The target was a lipoprotein from Cytophagales.

Target sequence: MQKLVLLLTSLAFTACSINLPTPAPQPKPTPAPVPKTHTVMLSTLVMSEGDASQLPLEDPLVTVSVRRVVPTAGGGFELKPAELILPPVAVKSYVRNFNLPTIETYDGAPMPVLISEVTVKTAPPQGNGLGYRVTGSYTVDGTVSSNMPAVYYMAGVAAAAGTPLSYKTEYPIRHQ

Starting binder: MDDYEDFLEDLKEVLDKYILDKSVPEVMKKMYKVMKKHSKNPDLRNVNIQIIEDDDDIYVTIRDDKGDVLRRFHYKKRR

Backbone model:
């Protein structure tokens, strides 16, 4: 199971000591990072729970983006602006596959994070309609890396139609 | 203040009893009965419930009609 809210990666730098009698030699060149490339796909499914004829149809929207986690000068982390944002897609009753462009990873940082945001507009329940279930998975290089959490939405008995609820899921793409 | 506490305690009782032993849709049916029981209170008729289930955990968030969180519950799943 993915419990990654976000793992913070700290790079520890050893300060160079100043040695009195001689100038320090030029530091050895650091090898350039070698990227690995990854093929990533997100699969998402939305289903009605309970009596589907009793749920007014307000199709969930899924937005997929990729951002990178980088360290800051102060020792913390920041999430860089999205380098990729796919157009929102309405999902209902069928699996939708989101094929991403290839994604590069490096040993250490910056670490790419796939962000899936699901927005559901709630509707007043009628009869035995209960709500919606959203499930899915994502694959990295053809292998399922993690299942998305199942997200269930249920509206109150007199909820106003069209009230939006959203949920973001973050999937780090690890350098392997 | 007390308007929400009886409702949230009724929901908690359902969740504590069933969320780890029944499917989420079965628990949603029981939660819906609690929501109907409290539906005469106009502040409670419009709450929304989100349940998030992964391999290890179940999270339940109850929000009012403005989207503000009234309560969260967390349950660790038994493997």
């Amino acid at each position: 199971m993915q419990k990654l809210v976000l793992l913070l990666t700290s790079l520890a730098f050893t300060a160079c000591s100043i040695n009195l009698p001689t100038p320090a030699p030029q530091p050895k060149p650091t090898p350039a990072p070698v990227p690995k490339t990854h093929t990533v796909m997100l699969s998402t499914l939305v289903m009605s729970e309970g009596d589907a004829s009793q749920l007014p149809l307000e199709d969930p929207l899924v937005t997929v983006s990729v951002r990178r986690v980088v360290p800051t000068a102060g020792g913390g982390f920041e999430l860089k602006p999205a380098e990729l944002i796919l157009p929102p897609v309405a999902v209902k009753s069928y699996v939708r596959n989101f094929n991403l462009p290839t994604i590069e990873t490096y040993d250490g940082a910056p670490m790419p994070v796939l962000i899936s945001e699901v927005t559901v507009k709630t509707a007043p329940p009628q009869g035995n309609g209960l709500g919606y279930r959203v499930t899915g998975s994502y694959t990295v290089d053809g292998t399922v890396s993690s299942n998305m959490p199942a997200v269930y939405y249920m509206a109150g008995v007199a909820a106003a139609a069209g009230t939006p609820l959203s949920y973001k899921t973050e999937y780090p793409i690890r350098h392997q | 203040m007390d308007d929400y506490e009886d409702f949230l305690e009724d929901l908690k009782e359902v969740l504590d009893k069933y969320i780890l032993d029944k499917s989420v849709p079965e628990v949603m049916k029981k939660m819906y009965k609690v929501m109907k029981k409290h539906s005469k209170n106009p502040d409670l008729r419009n709450v929304n419930i989100q349940i998030i289930e992964d391999d290890d955990d179940i999270y339940v968030t109850i929000r009012d009609d403005k989207g503000d969180v009234l309560r969260r519950f967390h349950y660790k799943k038994r493997r």

All structures and binding outcomes here came from computer predictions of the complex, not from measurements.

The first candidate carried V24L+P25E in the binder's second helix, where V24 touched target Y152 and P25 touched target E49 and Y152. Against the template (the best design so far), the predicted outcome was a large loss. L24 still met Y152, but E25 only grazed target L130. A carboxylate near E49 may have been unfavorable, though neither mutation was tested alone.

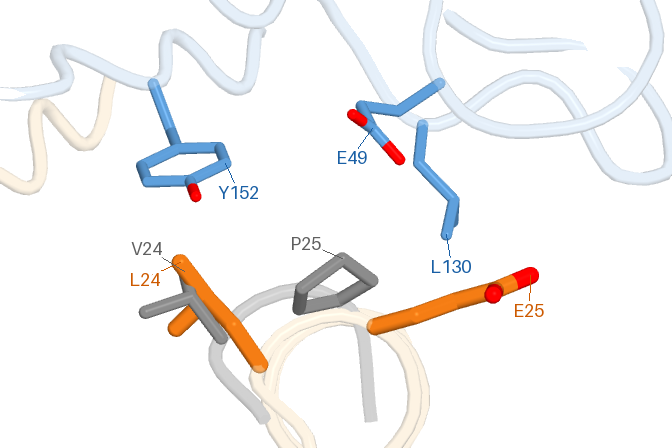
V24L+P25E near target E49, L130 and Y152, with old side chains gray, new ones orange and target residues blue. The close-ups each come from a single predicted structure, whose polar contacts are dashed; the discussion ignores those that don't recur across predictions.

K29F+I52Y changed helix residue K29, which lay against target L130, and I52 in the binder's first strand, which contacted target P149, V151 and Y167. Relative to the template, the pair greatly weakened the modelled association. F29 kept L130, but Y52 lost V151 and binder P25 left target Y152. The ring may have fitted poorly where branched isoleucine sat.

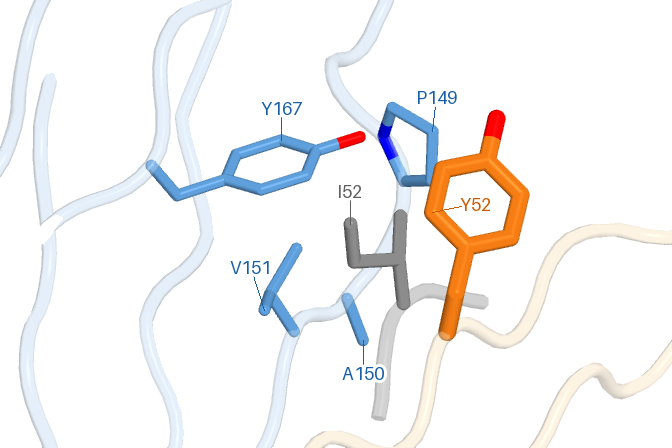
I52Y with target P149, V151 and Y167.

M35F+I52M altered the same strand position along with helix residue M35, which touched target G156. This binder was expected to bind less avidly than the template. F35 added target M154, while M52 lost Y167 and binder I49 left M154. Keeping both side chains hydrophobic was not enough, which suggested that shape mattered.

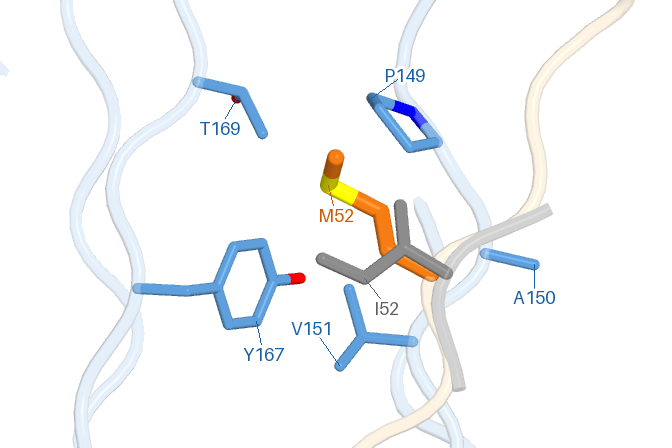
I52M with target P149, V151 and Y167.

I51A shortened a strand residue that rested against target Y152 and hydrogen-bonded to it, backbone to backbone. The computed outcome against the template was a loss. A51 kept both interactions, so the contacts did not explain it; alanine may have buried less surface or supported the strand less well.

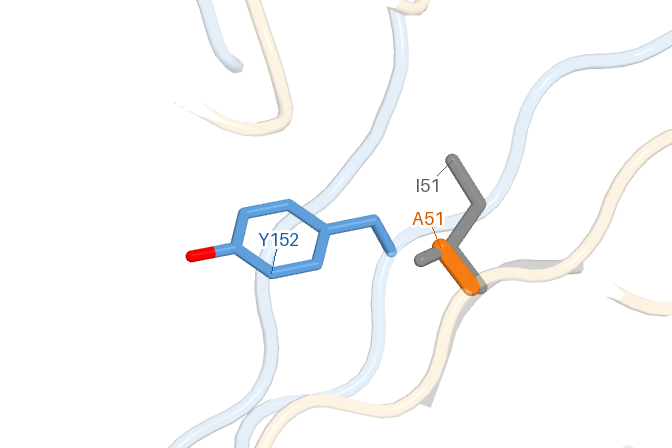
I51A beside target Y152.

N46L+D54T changed the loops flanking that strand. N46 hydrogen-bonded to the backbone of target A159, and D54 touched target P149. The mutations weakened the predicted association relative to the template. T54 kept P149, but L46, whose side chain cannot hydrogen-bond, only brushed target A158, A161 and T163. Either mutation could have been responsible.

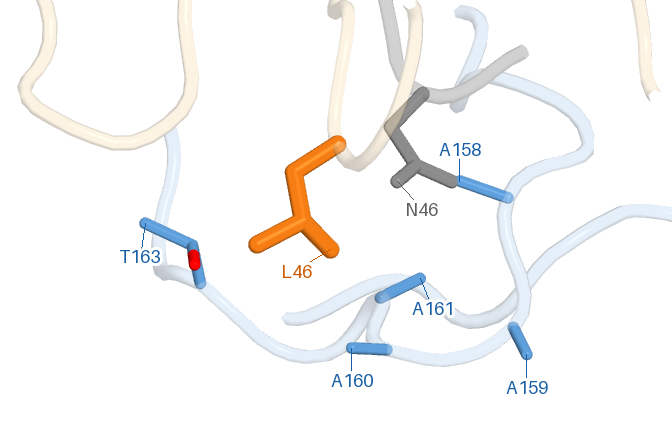
N46L near target A158, A159, A161 and T163.

In R45K+Q50K, loop residue R45 had backbone hydrogen bonds to target V157 and A158, and strand residue Q50 lay over target V151 and Y153. The candidate was predicted to bind far less avidly than the template. K45 kept only glancing contact with the target loop, while K50 stayed on V151 and Y153, possibly placing a charge where it was costly to bury.

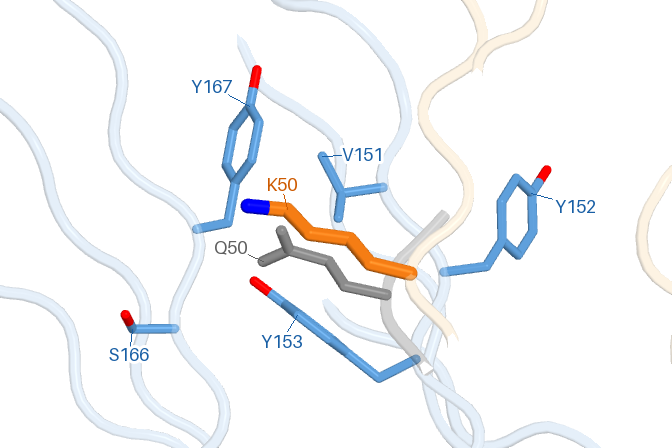
Q50K with target V151 and Y153.

R45W changed that loop residue alone, whose contacts included resting against target A158. Compared with the template, the predicted outcome was a wash. W45 leaned on target V157 without the backbone bonds, and binder Y32 left V157. Arginine seemed dispensable, casting more suspicion on Q50K in the previous pair.

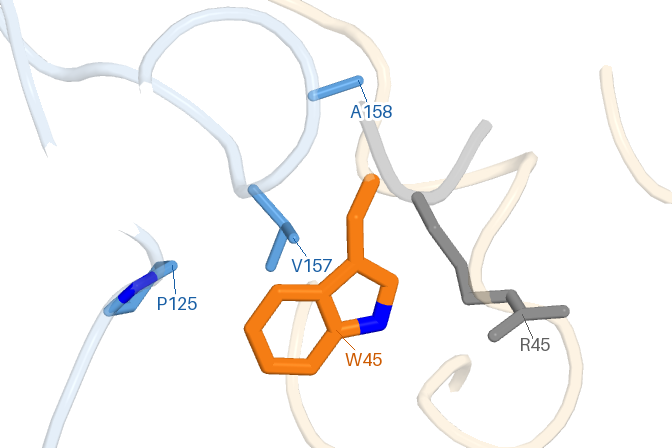
R45W with target V157 and A158.

D56E lengthened a binder loop residue that had no consistent target contact. It left the modelled association about level with the template's. E56 also stayed clear, and although a backbone bond from binder R45 shifted from target V157 to A159, a conservative change off the interface probably mattered little.

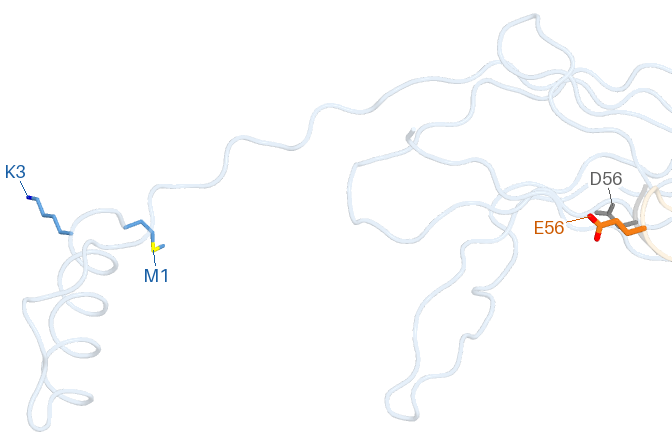
D56E with target M1 and K3.

M28W+D65N replaced helix residue M28, nestled among target L130, Y152 and M154, and loop residue D65, which skimmed target T163. The binder was expected to bind much less avidly than the template. The complex could not be modelled reliably, so no new contacts could be read. Tryptophan may have been too bulky, though D65N could have contributed.

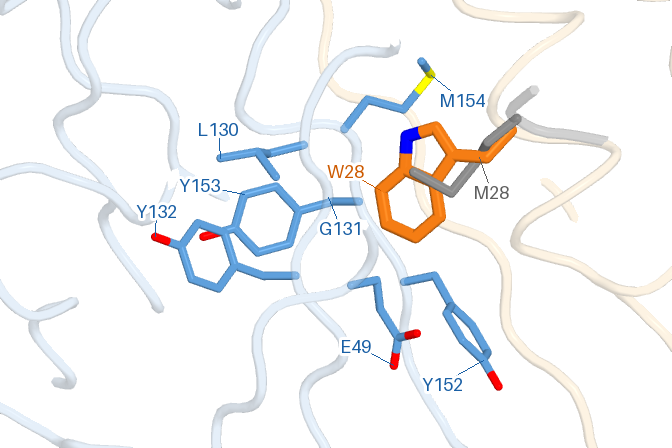
M28W near target L130, Y152 and M154.

Q50M replaced the strand glutamine lying over target V151 and Y153. The predicted outcome against the template was a gain, and this candidate became the template. M50 kept those contacts and also reached target L165, S166 and Y167. A long, flexible, nonpolar side chain probably suited this largely hydrophobic face of the target's strands.

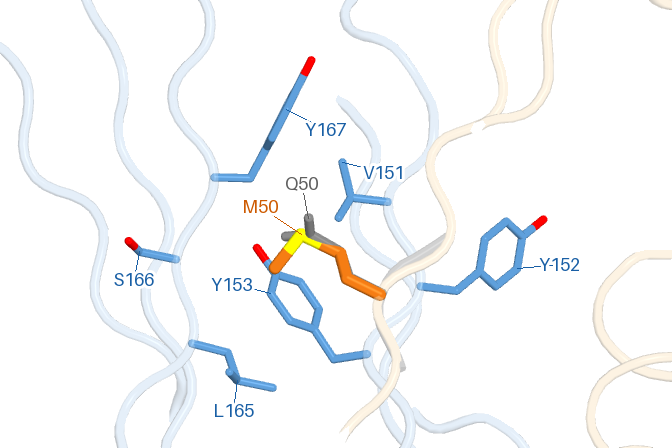
Q50M with target V151, Y153, L165, S166 and Y167.

R45A trimmed the loop arginine that touched target A158 and was backbone-bonded to V157 and A158. Relative to the new template, it did not appreciably alter the computed association, and it was not kept. A45 retained the backbone bonds, again suggesting that the arginine side chain contributed little.

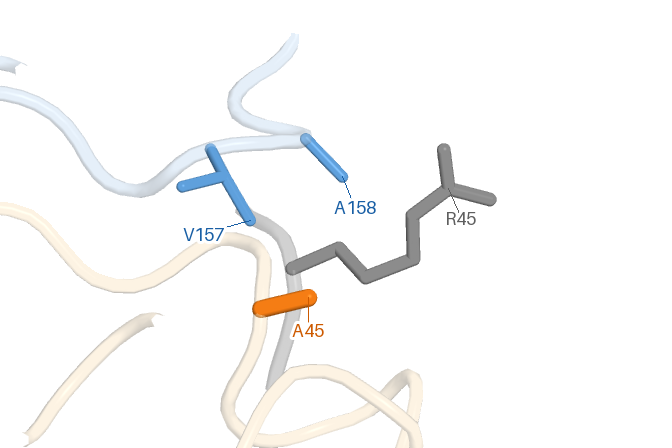
R45A with target V157 and A158.

M35Q+N46G changed helix residue M35, against target G156, and loop residue N46, against target A159. The binder was predicted to bind more avidly than the template and replaced it. Q35 hydrogen-bonded to the backbone of target A155 and touched V157, while G46 made only faint contacts. Binder F7 and L44 also reached V157, and R45 lost its backbone bonds. The new amide bond and glycine's flexibility may have reseated this region, but their shares could not be separated.

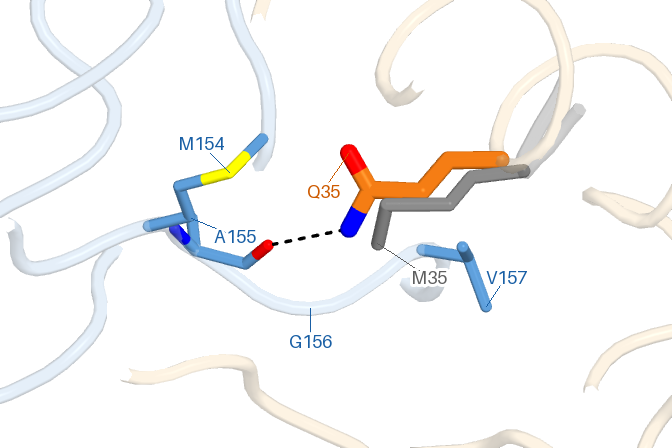
M35Q with target A155, G156 and V157.

I52S shrank the strand residue that contacted target P149, V151 and Y167. With the template as the comparison, the modelled outcome was a large loss. S52 reached only Y167, and binder Y32 lost a hydrogen bond to the backbone of target G127. Like tyrosine and methionine earlier, serine covered only part of the patch, which isoleucine's shape seemed to match best.

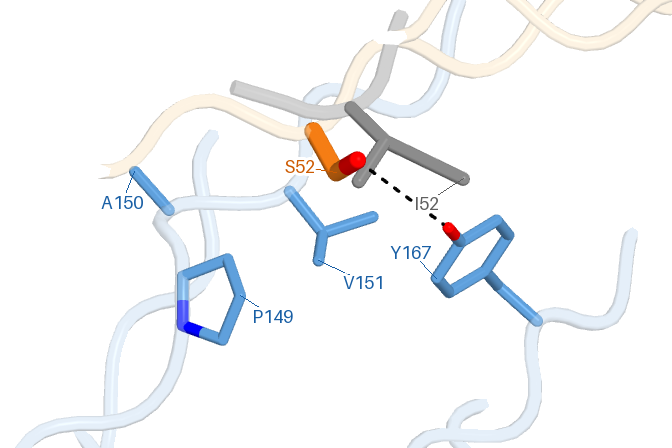
I52S with target P149, V151 and Y167.

S39A removed the hydroxyl from a binder loop residue that just grazed target V157. The predicted association stayed much the same as the template's, and the mutation was not kept. A39 brushed target A158 instead, consistent with a peripheral position.

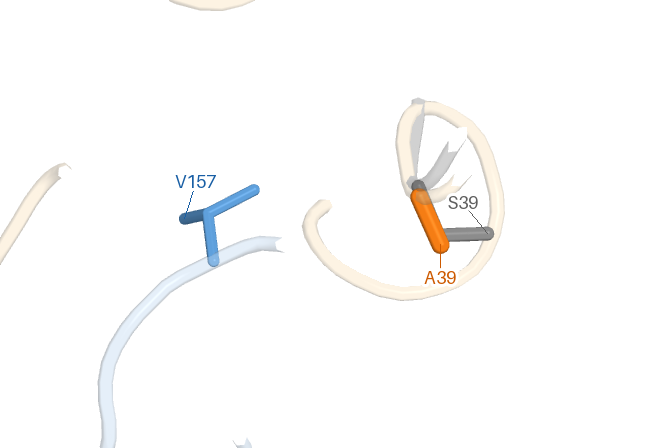
S39A near target V157.

M28Y+I51L changed helix residue M28, then touching target E49, L130, Y152 and M154, and strand residue I51, paired with Y152. The candidate was expected to bind far less avidly than the template. L51 kept its interactions, but Y28 held only M154, and binder P25 left E49 and Y152. As with tryptophan, a rigid ring may have fitted badly here, though neither aromatic was tested alone.

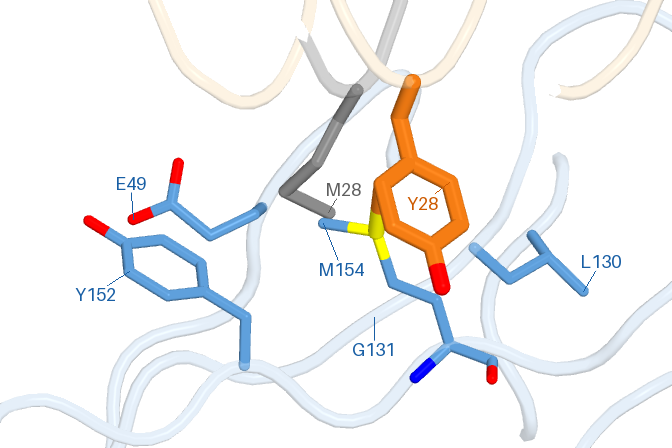
M28Y with target E49, L130, Y152 and M154.

M50N replaced the strand methionine spanning target V151, Y153 and L165 through Y167. The computed outcome against the template was a large loss. N50 merely skimmed target Y152 and Y153, and binder Q35 lost its bond to target A155. A short polar side chain apparently could not cover this surface.

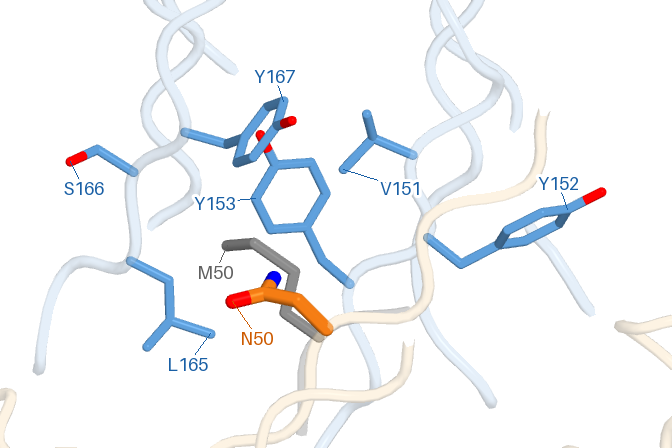
M50N with target V151, Y153, L165, S166 and Y167.

Q35D altered the helix residue that hydrogen-bonded to the backbone of target A155 and touched V157. It weakened the predicted association relative to the template. D35 touched G156 and V157 and bonded to the V157 backbone instead, while binder F7 left V157 and M50 left target L165 and S166. Aspartate is shorter and cannot donate a side-chain hydrogen bond, which may explain why it did not stand in for glutamine.

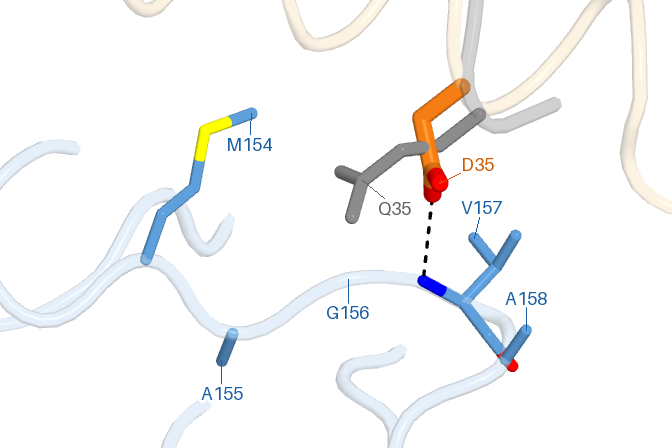
Q35D with target A155, G156 and V157.

The best design overall was M35Q+N46G+Q50M, which had a confidently modelled interface and was predicted to bind far better than the starting binder.

Final binder: MDDYEDFLEDLKEVLDKYILDKSVPEVMKKMYKVQKKHSKNPDLRGVNIMIIEDDDDIYVTIRDDKGDVLRRFHYKKRR

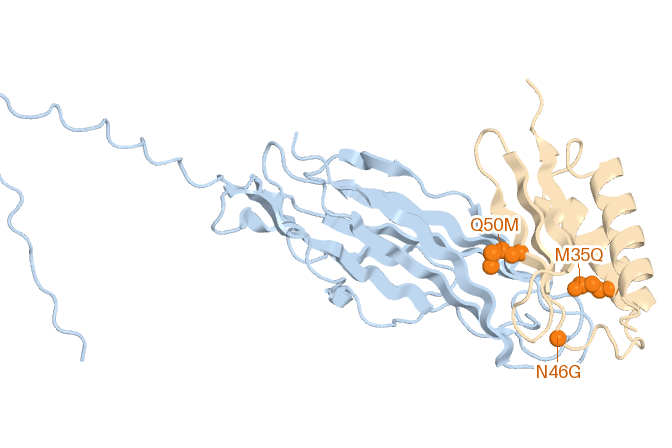
The final complex, with the target pale blue, the binder pale orange and side chains that differ from the start as orange spheres.

The predictions favored a binder that paired its backbone with the target's strand edge, joining binder V47, I49, I51 and E53 to target G156, M154, Y152 and A150. Along that strand they favored a long nonpolar methionine at 50, reaching from target V151 and Y153 to L165 through Y167, and isoleucine at 51 and 52. In the helix they favored keeping V24, P25 and a flexible M28 around target Y152, and glutamine at 35 to bond with the target A155 backbone, alongside glycine at 46. Binder positions 39, 45 and 56 appeared more forgiving.

The clearest things to avoid were small or short polar replacements at 50 through 52, and aspartate at 35. Aromatics at 28 or 52, glutamate at 25 and lysine at 50 also looked unfavorable, though each was seen only with a second mutation.